# Shaping a minibinder against a DUF1934 protein

The starting design was an 87-residue helical minibinder set against the strands and loops of a DUF1934 domain-containing protein from Mycoplasmopsis californica.

Target sequence: MIIKFKSIALQNGQEHIANFKAEAEFYSETIEQDGEKIDYKIISFSDPDNNLKTKIELNPKSININNNVATVQLRLKKTHNKTVVYNPHGELRFKSYLYKTKFRDNVFNFEYELLTQDNDPIGTFKIDIELVD

Starting binder: SEEEKRARELAEKVIKNPTEESWKELLDFLEKYPEQAKEAVRLFVENNDFVFAFGVLKAVKYRFPGHKEIAKEVKDELFKEIIKKMQ

Structure prediction before any mutation:
């Protein structure tokens, strides 16, 4: 399958756009998370721009994006403080807020914000994913 | 500028040898020349050292306060670089 990935980030009134296509694996898995079983649709691919192996776990209320650089955790309509950026000299933790999700067939749209621990908005991300054969 | 070059040297020293001494040397310099904080942040971000980059922002805000415009410039640059890296 092919992932079509688009990200529009807004920071201080400026847009930053990323687009790519990559070969992807697409499957479903039930994962126990915080004492709850959650059904995820999972997309695994190598990001062609940075060669990072990336795994996106998609549920309408809970989204996780994982690679060797960062773990992004998003929870619908909740300030969630589990997003982590890994670097040589430690970890940096950010808060996240997932504003909305729209999942239909093989199309996944969601919008989220990242914030510092002091609640300063870093930026807003609008993500559009399509899986095609 | 010579101050800009020195800020880069001190930031590189922290990257290569992250000790209390190298960190203090950088922050003591930035206290004297707070306008160079943005260059130090740029170098840390270029080296994927966001922990140190945020450390500089905190220093400008809290350790040597009174430079609110510089703190805003450093913050805006840092947030832009985070967005670019996380996209």
């Amino acid at each position: 399958m092919i992932i079509k990935f688009k990200s529009i980030a807004l920071q201080n009134g400026q847009e930053h756009i990323a687009n790519f296509k990559a070969e992807a694996e697409f499957y479903s898995e039930t994962i126990e998370q915080d004492g709850e079983k959650i059904d995820y649709k999972i997309i695994s691919f190598s990001d062609p721009d940075n060669n990072l192996k990336t795994k996106i776990e998609l549920n309408p209320k809970s989204i996780n994006i994982n690679n060797n650089v960062a773990t992004v955790q998003l929870r619908l309509k909740k300030t969630h403080n589990k997003t982590v950026v890994y670097n040589p000299h430690g970890e940096l933790r950010f808060k996240s807020y997932l504003y909305k999700t729209k999942f239909r067939d093989n199309v996944f749209n969601f919008e989220y914000e990242l914030l510092t621990q002091d609640n300063d908005p870093i930026g807003t991300f609008k993500i559009d994913i399509e899986l095609v054969d | 500028s010579e101050e800009e070059k020195r800020a880069r040297e001190l930031a590189e020293k922290v990257i290569k040898n992250p000790t209390e001494e190298s960190w203090k040397e950088l922050l003591d310099f930035l206290e004297k020349y707070p306008e160079q904080a943005k260059e130090a942040v740029r170098l840390f971000v270029e080296n994927n050292d966001f922990v140190f980059a945020f450390g500089v922002l905190k220093a400008v805000k809290y350790r040597f306060p009174g430079h609110k415009e510089i703190a805003k410039e450093v913050k805006d640059e840092l947030f832009k670089e985070i967005i670019k890296k996380m996209q």

On binder helix 5, F79, I82, I83 and M86 covered a largely nonpolar target surface including V85, F94, I122 and F125, while the binder's terminal Q87 hydrogen-bonded to target S7 and H16. Helix 4 and the preceding loop met the target around H89 and L92.

All structures and binding effects here were computed, not measured. Each variant was built on the best design so far, called the baseline, and compared with it.

## Variant 1

With F52->M, Y62->N and F79->M, the binder was expected to bind much less tightly. M52 lost target H89, N62 gave up a marginal contact with target D118, and M79 no longer reached target D120 or P121. Removing aromatic surface probably hurt, though no single change could be blamed.

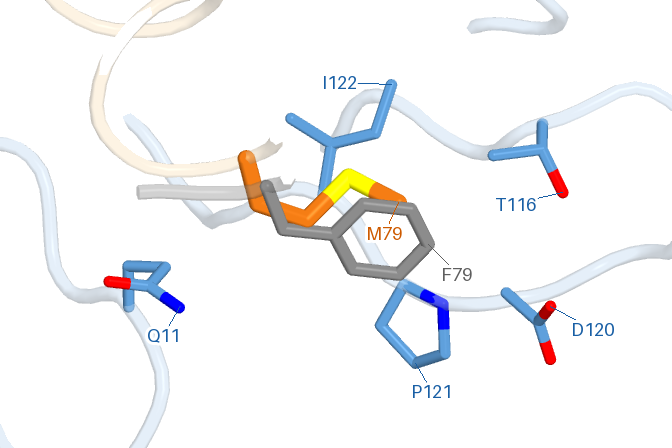
F79->M beside target Q11, T116, D120, P121 and I122, with the old side chain gray, the new one orange and target residues blue. The close-ups each come from a single predicted structure, whose polar contacts are dashed; the text counts only contacts that most of the models share.

## Variant 2

In the presence of F79->W, predicted binding was diminished. Tryptophan kept target Q11, T116 and I122 and hydrogen-bonded to the P121 backbone, but lost phenylalanine's packing against D120 and P121. Binder F54 also left target T116, suggesting that the larger ring disturbed the fit.

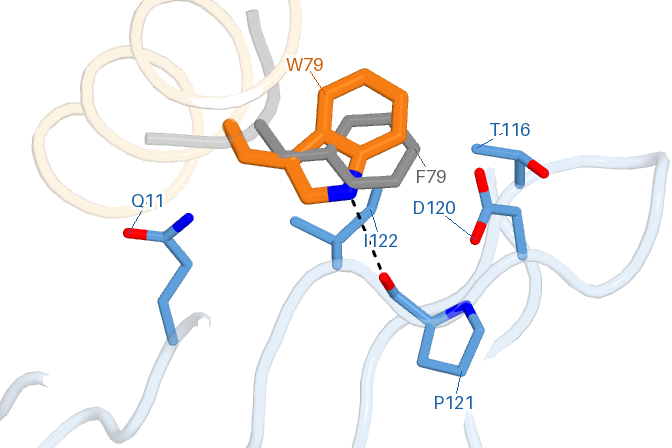
F79->W beside target Q11, T116, D120, P121 and I122.

## Variant 3

The binder bearing N48->Q, I82->S and I83->R was predicted to stick far worse than the baseline. No reliable complex emerged. N48 had been peripheral, but the isoleucines had covered target F94, I122 and F125, a greasy surface probably ill suited to serine or charged arginine.

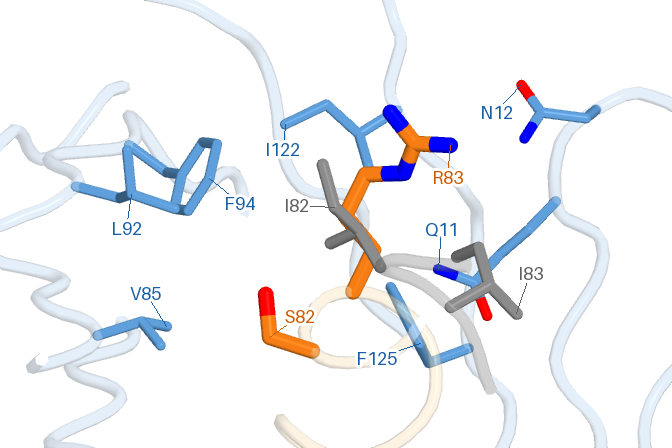
I82->S and I83->R near target V85, F94, I122 and F125.

## Variant 4

The pair V51->Y and I83->Q fell far below the baseline in predicted binding. Y51 lost valine's contact with target G90 and only grazed its surroundings. Q83 hydrogen-bonded to target S7 but abandoned Q11, H16, I122 and G123, apparently a poor exchange for close nonpolar packing.

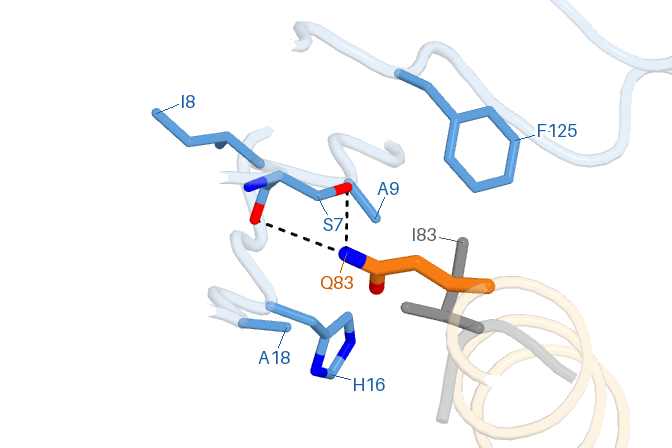
I83->Q near target S7, A9, H16 and F125, with the old binder overlaid on the new pose.

## Variant 5

The predicted effect of D49->E on affinity was beneficial. Glutamate kept the loop's hydrogen bond to target H89 and also rested against P88 and H89. Its extra methylene probably supplied reach and packing surface without changing the charge. This variant became the baseline.

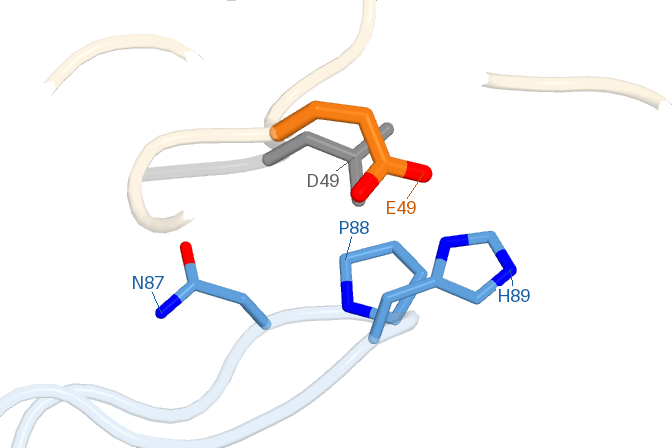
D49->E beside target N87, P88 and H89.

## Variant 6

Together, E49->H, F50->R and Q87->T were expected to weaken binding greatly. The binder could not be placed with confidence. The original residues had hydrogen-bonded to target H89, to N87 (through the F50 backbone), and to S7 and H16, so both ends of the interface may have suffered.

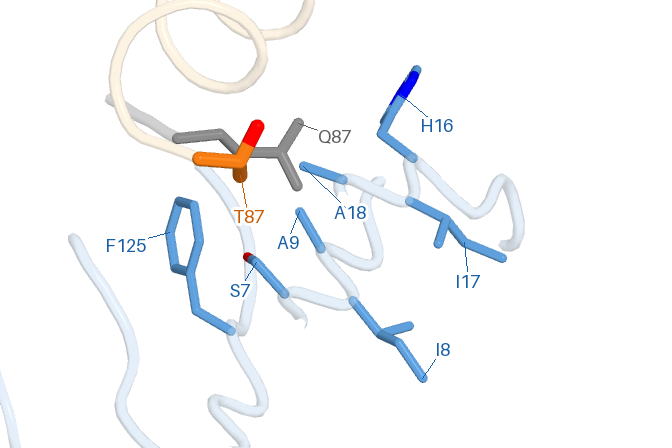
Q87->T near target S7, A9, H16, A18 and F125.

## Variant 7

With N47->A and F79->I, the binder was expected to bind far more weakly, and its position became uncertain. N47 had only brushed target P88, whereas F79 had spanned target Q11, T116 and D120 to I122. The likelier cause was that branched isoleucine could not replace the flat ring.

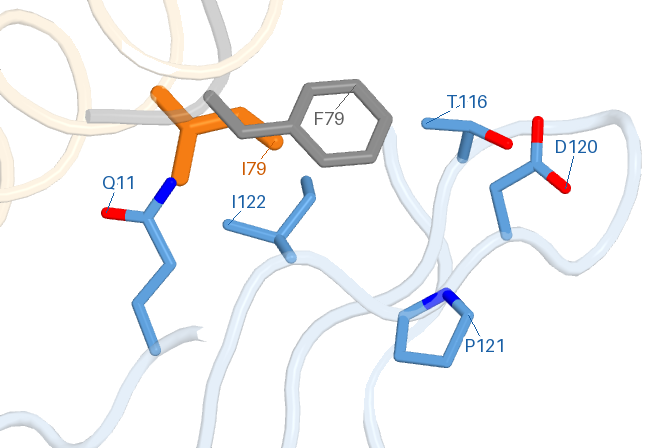
F79->I beside target Q11, T116, D120, P121 and I122.

## Variant 8

With K75->P, modelled binding was sharply diminished. No dependable binding arrangement remained. Lysine had formed a salt bridge with target D120. Proline removed that charge and, lacking a backbone amide hydrogen, probably also distorted helix 5.

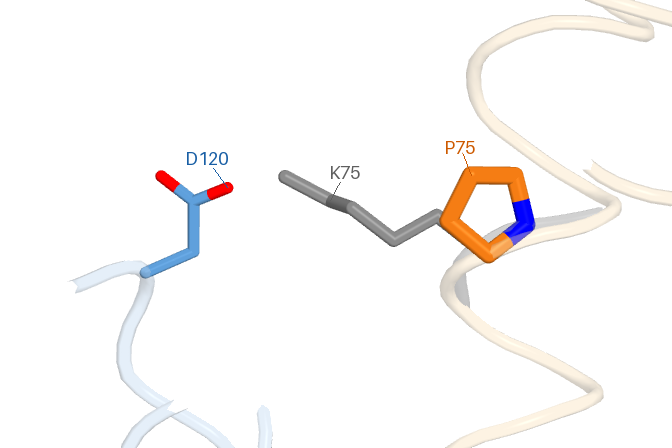
K75->P beside target D120.

## Variant 9

The binder bearing N48->G, F52->L and K84->H was predicted to hold on far worse than the baseline. H84 gained a hydrogen bond to target H16, but G48 drew away from target P88 and L52 lost H89. Binder E49 and V51 also shed contacts, suggesting that the grip on this target loop had loosened.

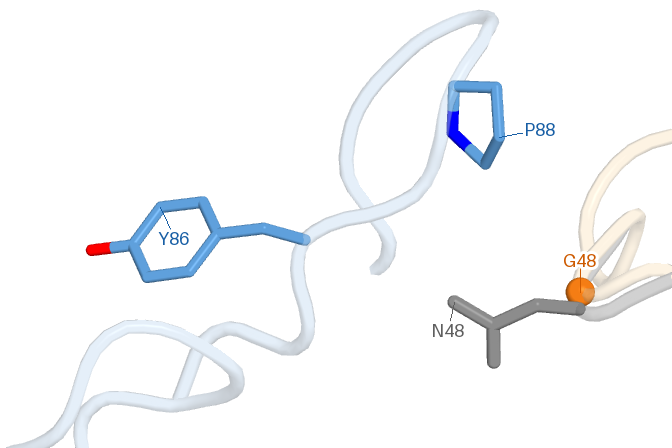
N48->G near target Y86 and P88.

## Variant 10

The set N47->L, K75->R and K85->W roughly matched the baseline in predicted binding. Position 47 stayed marginal, arginine preserved the salt bridge to target D120, and W85 kept target V69 while losing V85. These positions seemed tolerant, but the changes were not carried forward.

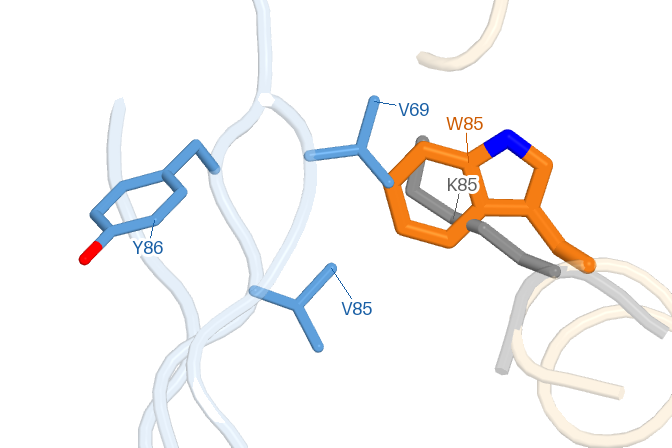
K85->W near target V69, V85 and Y86.

## Variant 11

The expected effect of F52->D, K80->Y and K85->M on affinity was detrimental. Y80 and M85 kept the lysines' target partners: H16 for the first, V69 and V85 for the second. D52 lost target H89, making the missing ring a plausible cause, although binder F79 also slipped from target Q11.

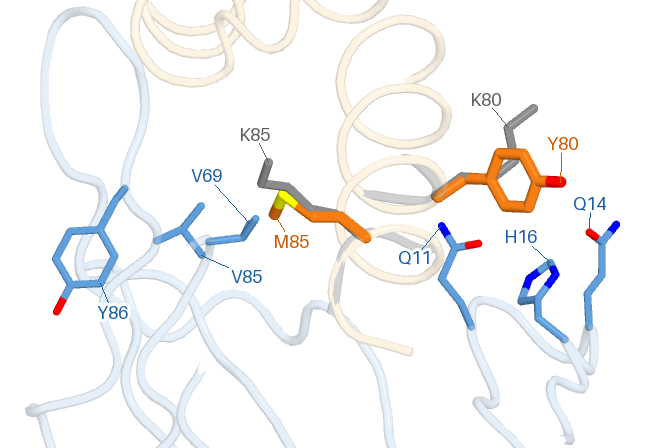
K80->Y and K85->M near target H16, V69 and V85.

## Variant 12

The single change I83->T was predicted to weaken binding. Threonine hydrogen-bonded to target Q11 and kept F125, but lost H16, I122 and G123. Binder Q87 also lost its bond to the target S7 backbone. A smaller, polar side chain apparently filled this site too poorly for a new hydrogen bond to compensate.

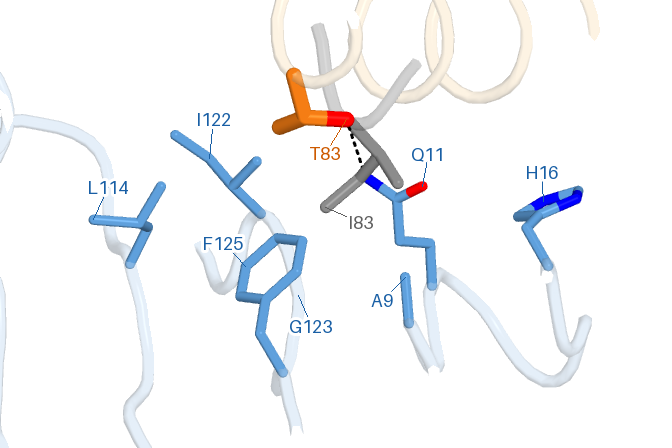
I83->T among target Q11, H16, I122, G123 and F125.

## Variant 13

With P18->L, V51->N and I82->Y, the binder was expected to bind much less tightly. L18 lost a faint contact with target H89, while Y82 added target L92 to its F94 contact. N51 hydrogen-bonded to target N87 but left G90, and the F50 backbone bond to N87 disappeared. The new contacts apparently did not offset this rearrangement.

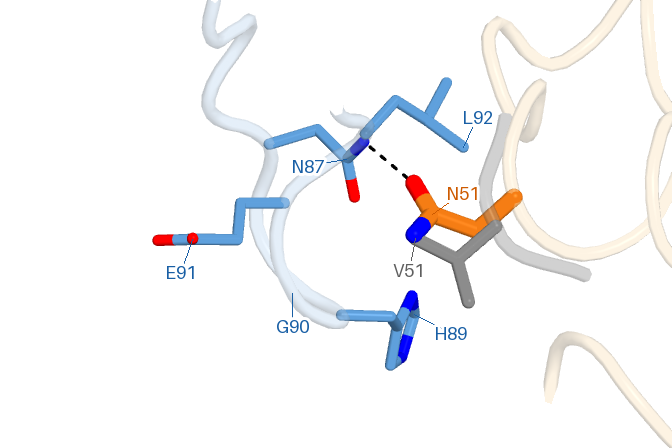
V51->N beside target N87, G90 and L92.

## Variant 14

In the presence of E49->R, V51->L and K84->G, computed binding was diminished. R49 still touched target H89 but lost the hydrogen bond and P88. Of valine's target partners N87, G90 and L92, leucine kept only L92. Glycine gave up a slight contact with target H16 and may have destabilized the end of helix 5.

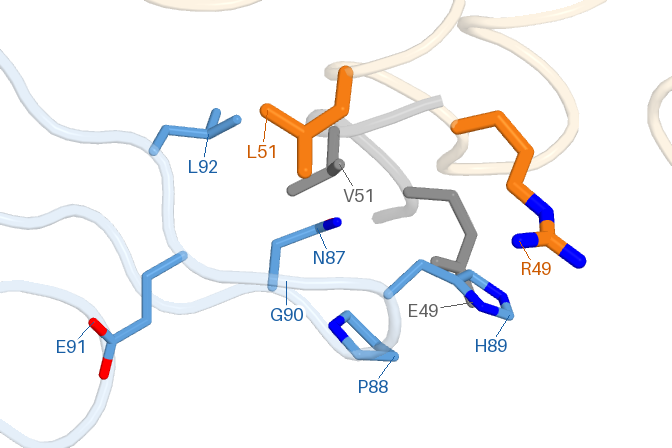
E49->R and V51->L beside target N87, P88, H89, G90 and L92.

## Variant 15

The binder bearing I82->L and M86->L was predicted to stick better than the baseline. Isoleucine had touched only target F94, whereas L82 also reached V85 and I122. L86 kept target V85 but lost L114. Better nonpolar filling at 82 was a plausible explanation, though neither change was tested alone. Both entered the baseline.

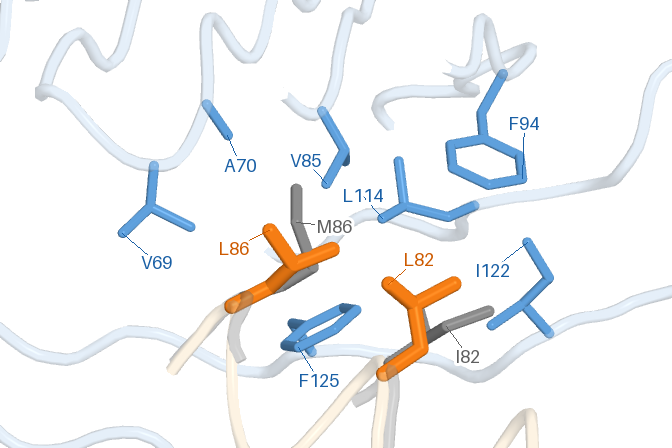
I82->L and M86->L among target V85, F94, L114 and I122.

## Variant 16

The set N48->D, D76->N and K84->L outperformed the baseline in predicted binding. D48 remained peripheral. N76 kept the hydrogen bond to target N12 and added one to Q11, perhaps because an amide can donate as well as accept. L84 settled against target H16, which lysine had only skimmed. Although binder Q87 lost target A9 and F125, the changes were carried forward together.

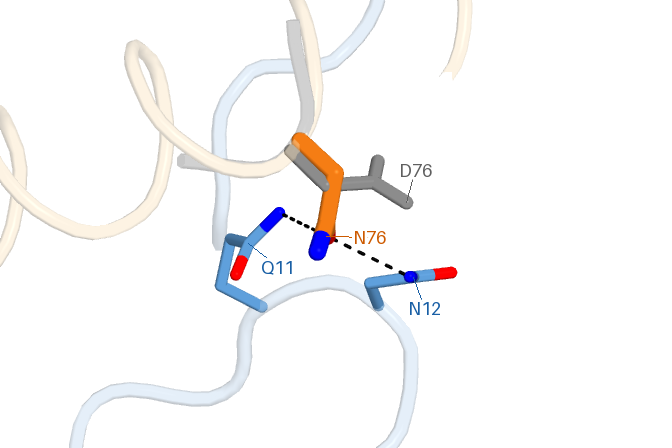
D76->N beside target Q11 and N12.

## Variant 17

Combining F50->R and K80->R was expected to weaken binding severely. No trustworthy complex was obtained. F50 had bonded to target N87 through its backbone, and K80 had leaned on target H16. These contacts did not explain the result, but F50->R also appeared in variant 6, hinting that the ring supported helix 4.

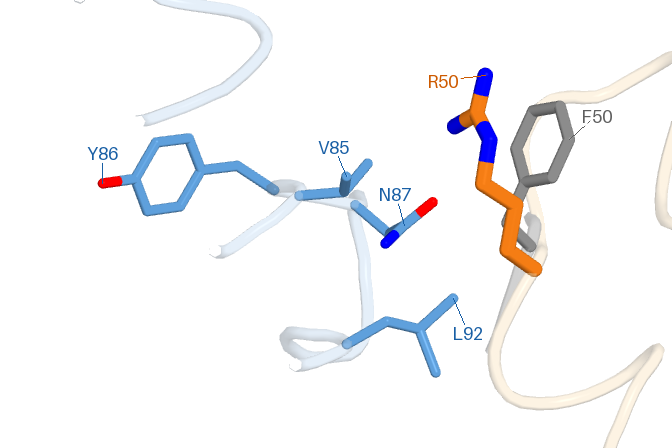
F50->R near target V85, Y86, N87 and L92, with the variant overlaid on the earlier design's pose.

## What this target wants from a binder

The best design was variant 16, which carried N48->D, D49->E, D76->N, I82->L, K84->L and M86->L. It had a confidently modelled interface and was predicted to bind far better than the starting design.

Final binder: SEEEKRARELAEKVIKNPTEESWKELLDFLEKYPEQAKEAVRLFVENDEFVFAFGVLKAVKYRFPGHKEIAKEVKNELFKELILKLQ

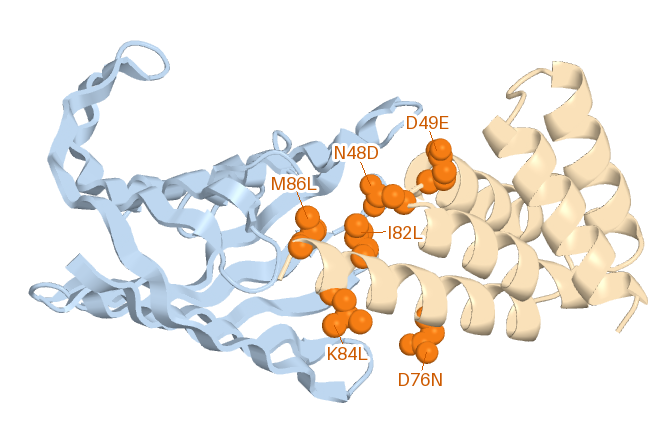
The final complex, with the target pale blue, the binder pale orange and side chains that differ from the start as orange spheres.

The predictions favored a closely fitted nonpolar face on helix 5. Binder position 79 did best as phenylalanine against target P121 and I122, and position 83 as isoleucine against I122 and F125. Leucines at 82 and 86 together suited the patch around target V85 and F94.

At the target loop, they favored glutamate at binder position 49 for P88 and H89, compact valine at 51 for G90 and L92, and retention of F50 and F52, although the evidence for 50 to 52 came only from combined changes. Around the rim, the favored design paired a positive charge at 75 with target D120, N76 with target Q11 and N12, L84 with target H16, and Q87 with target S7 and H16.

The predictions argued against proline within helix 5, polar residues at 83, replacement of F79 and, less certainly, arginine at 50. New hydrogen bonds tended to accompany improvement when existing packing was preserved, but not when they replaced it.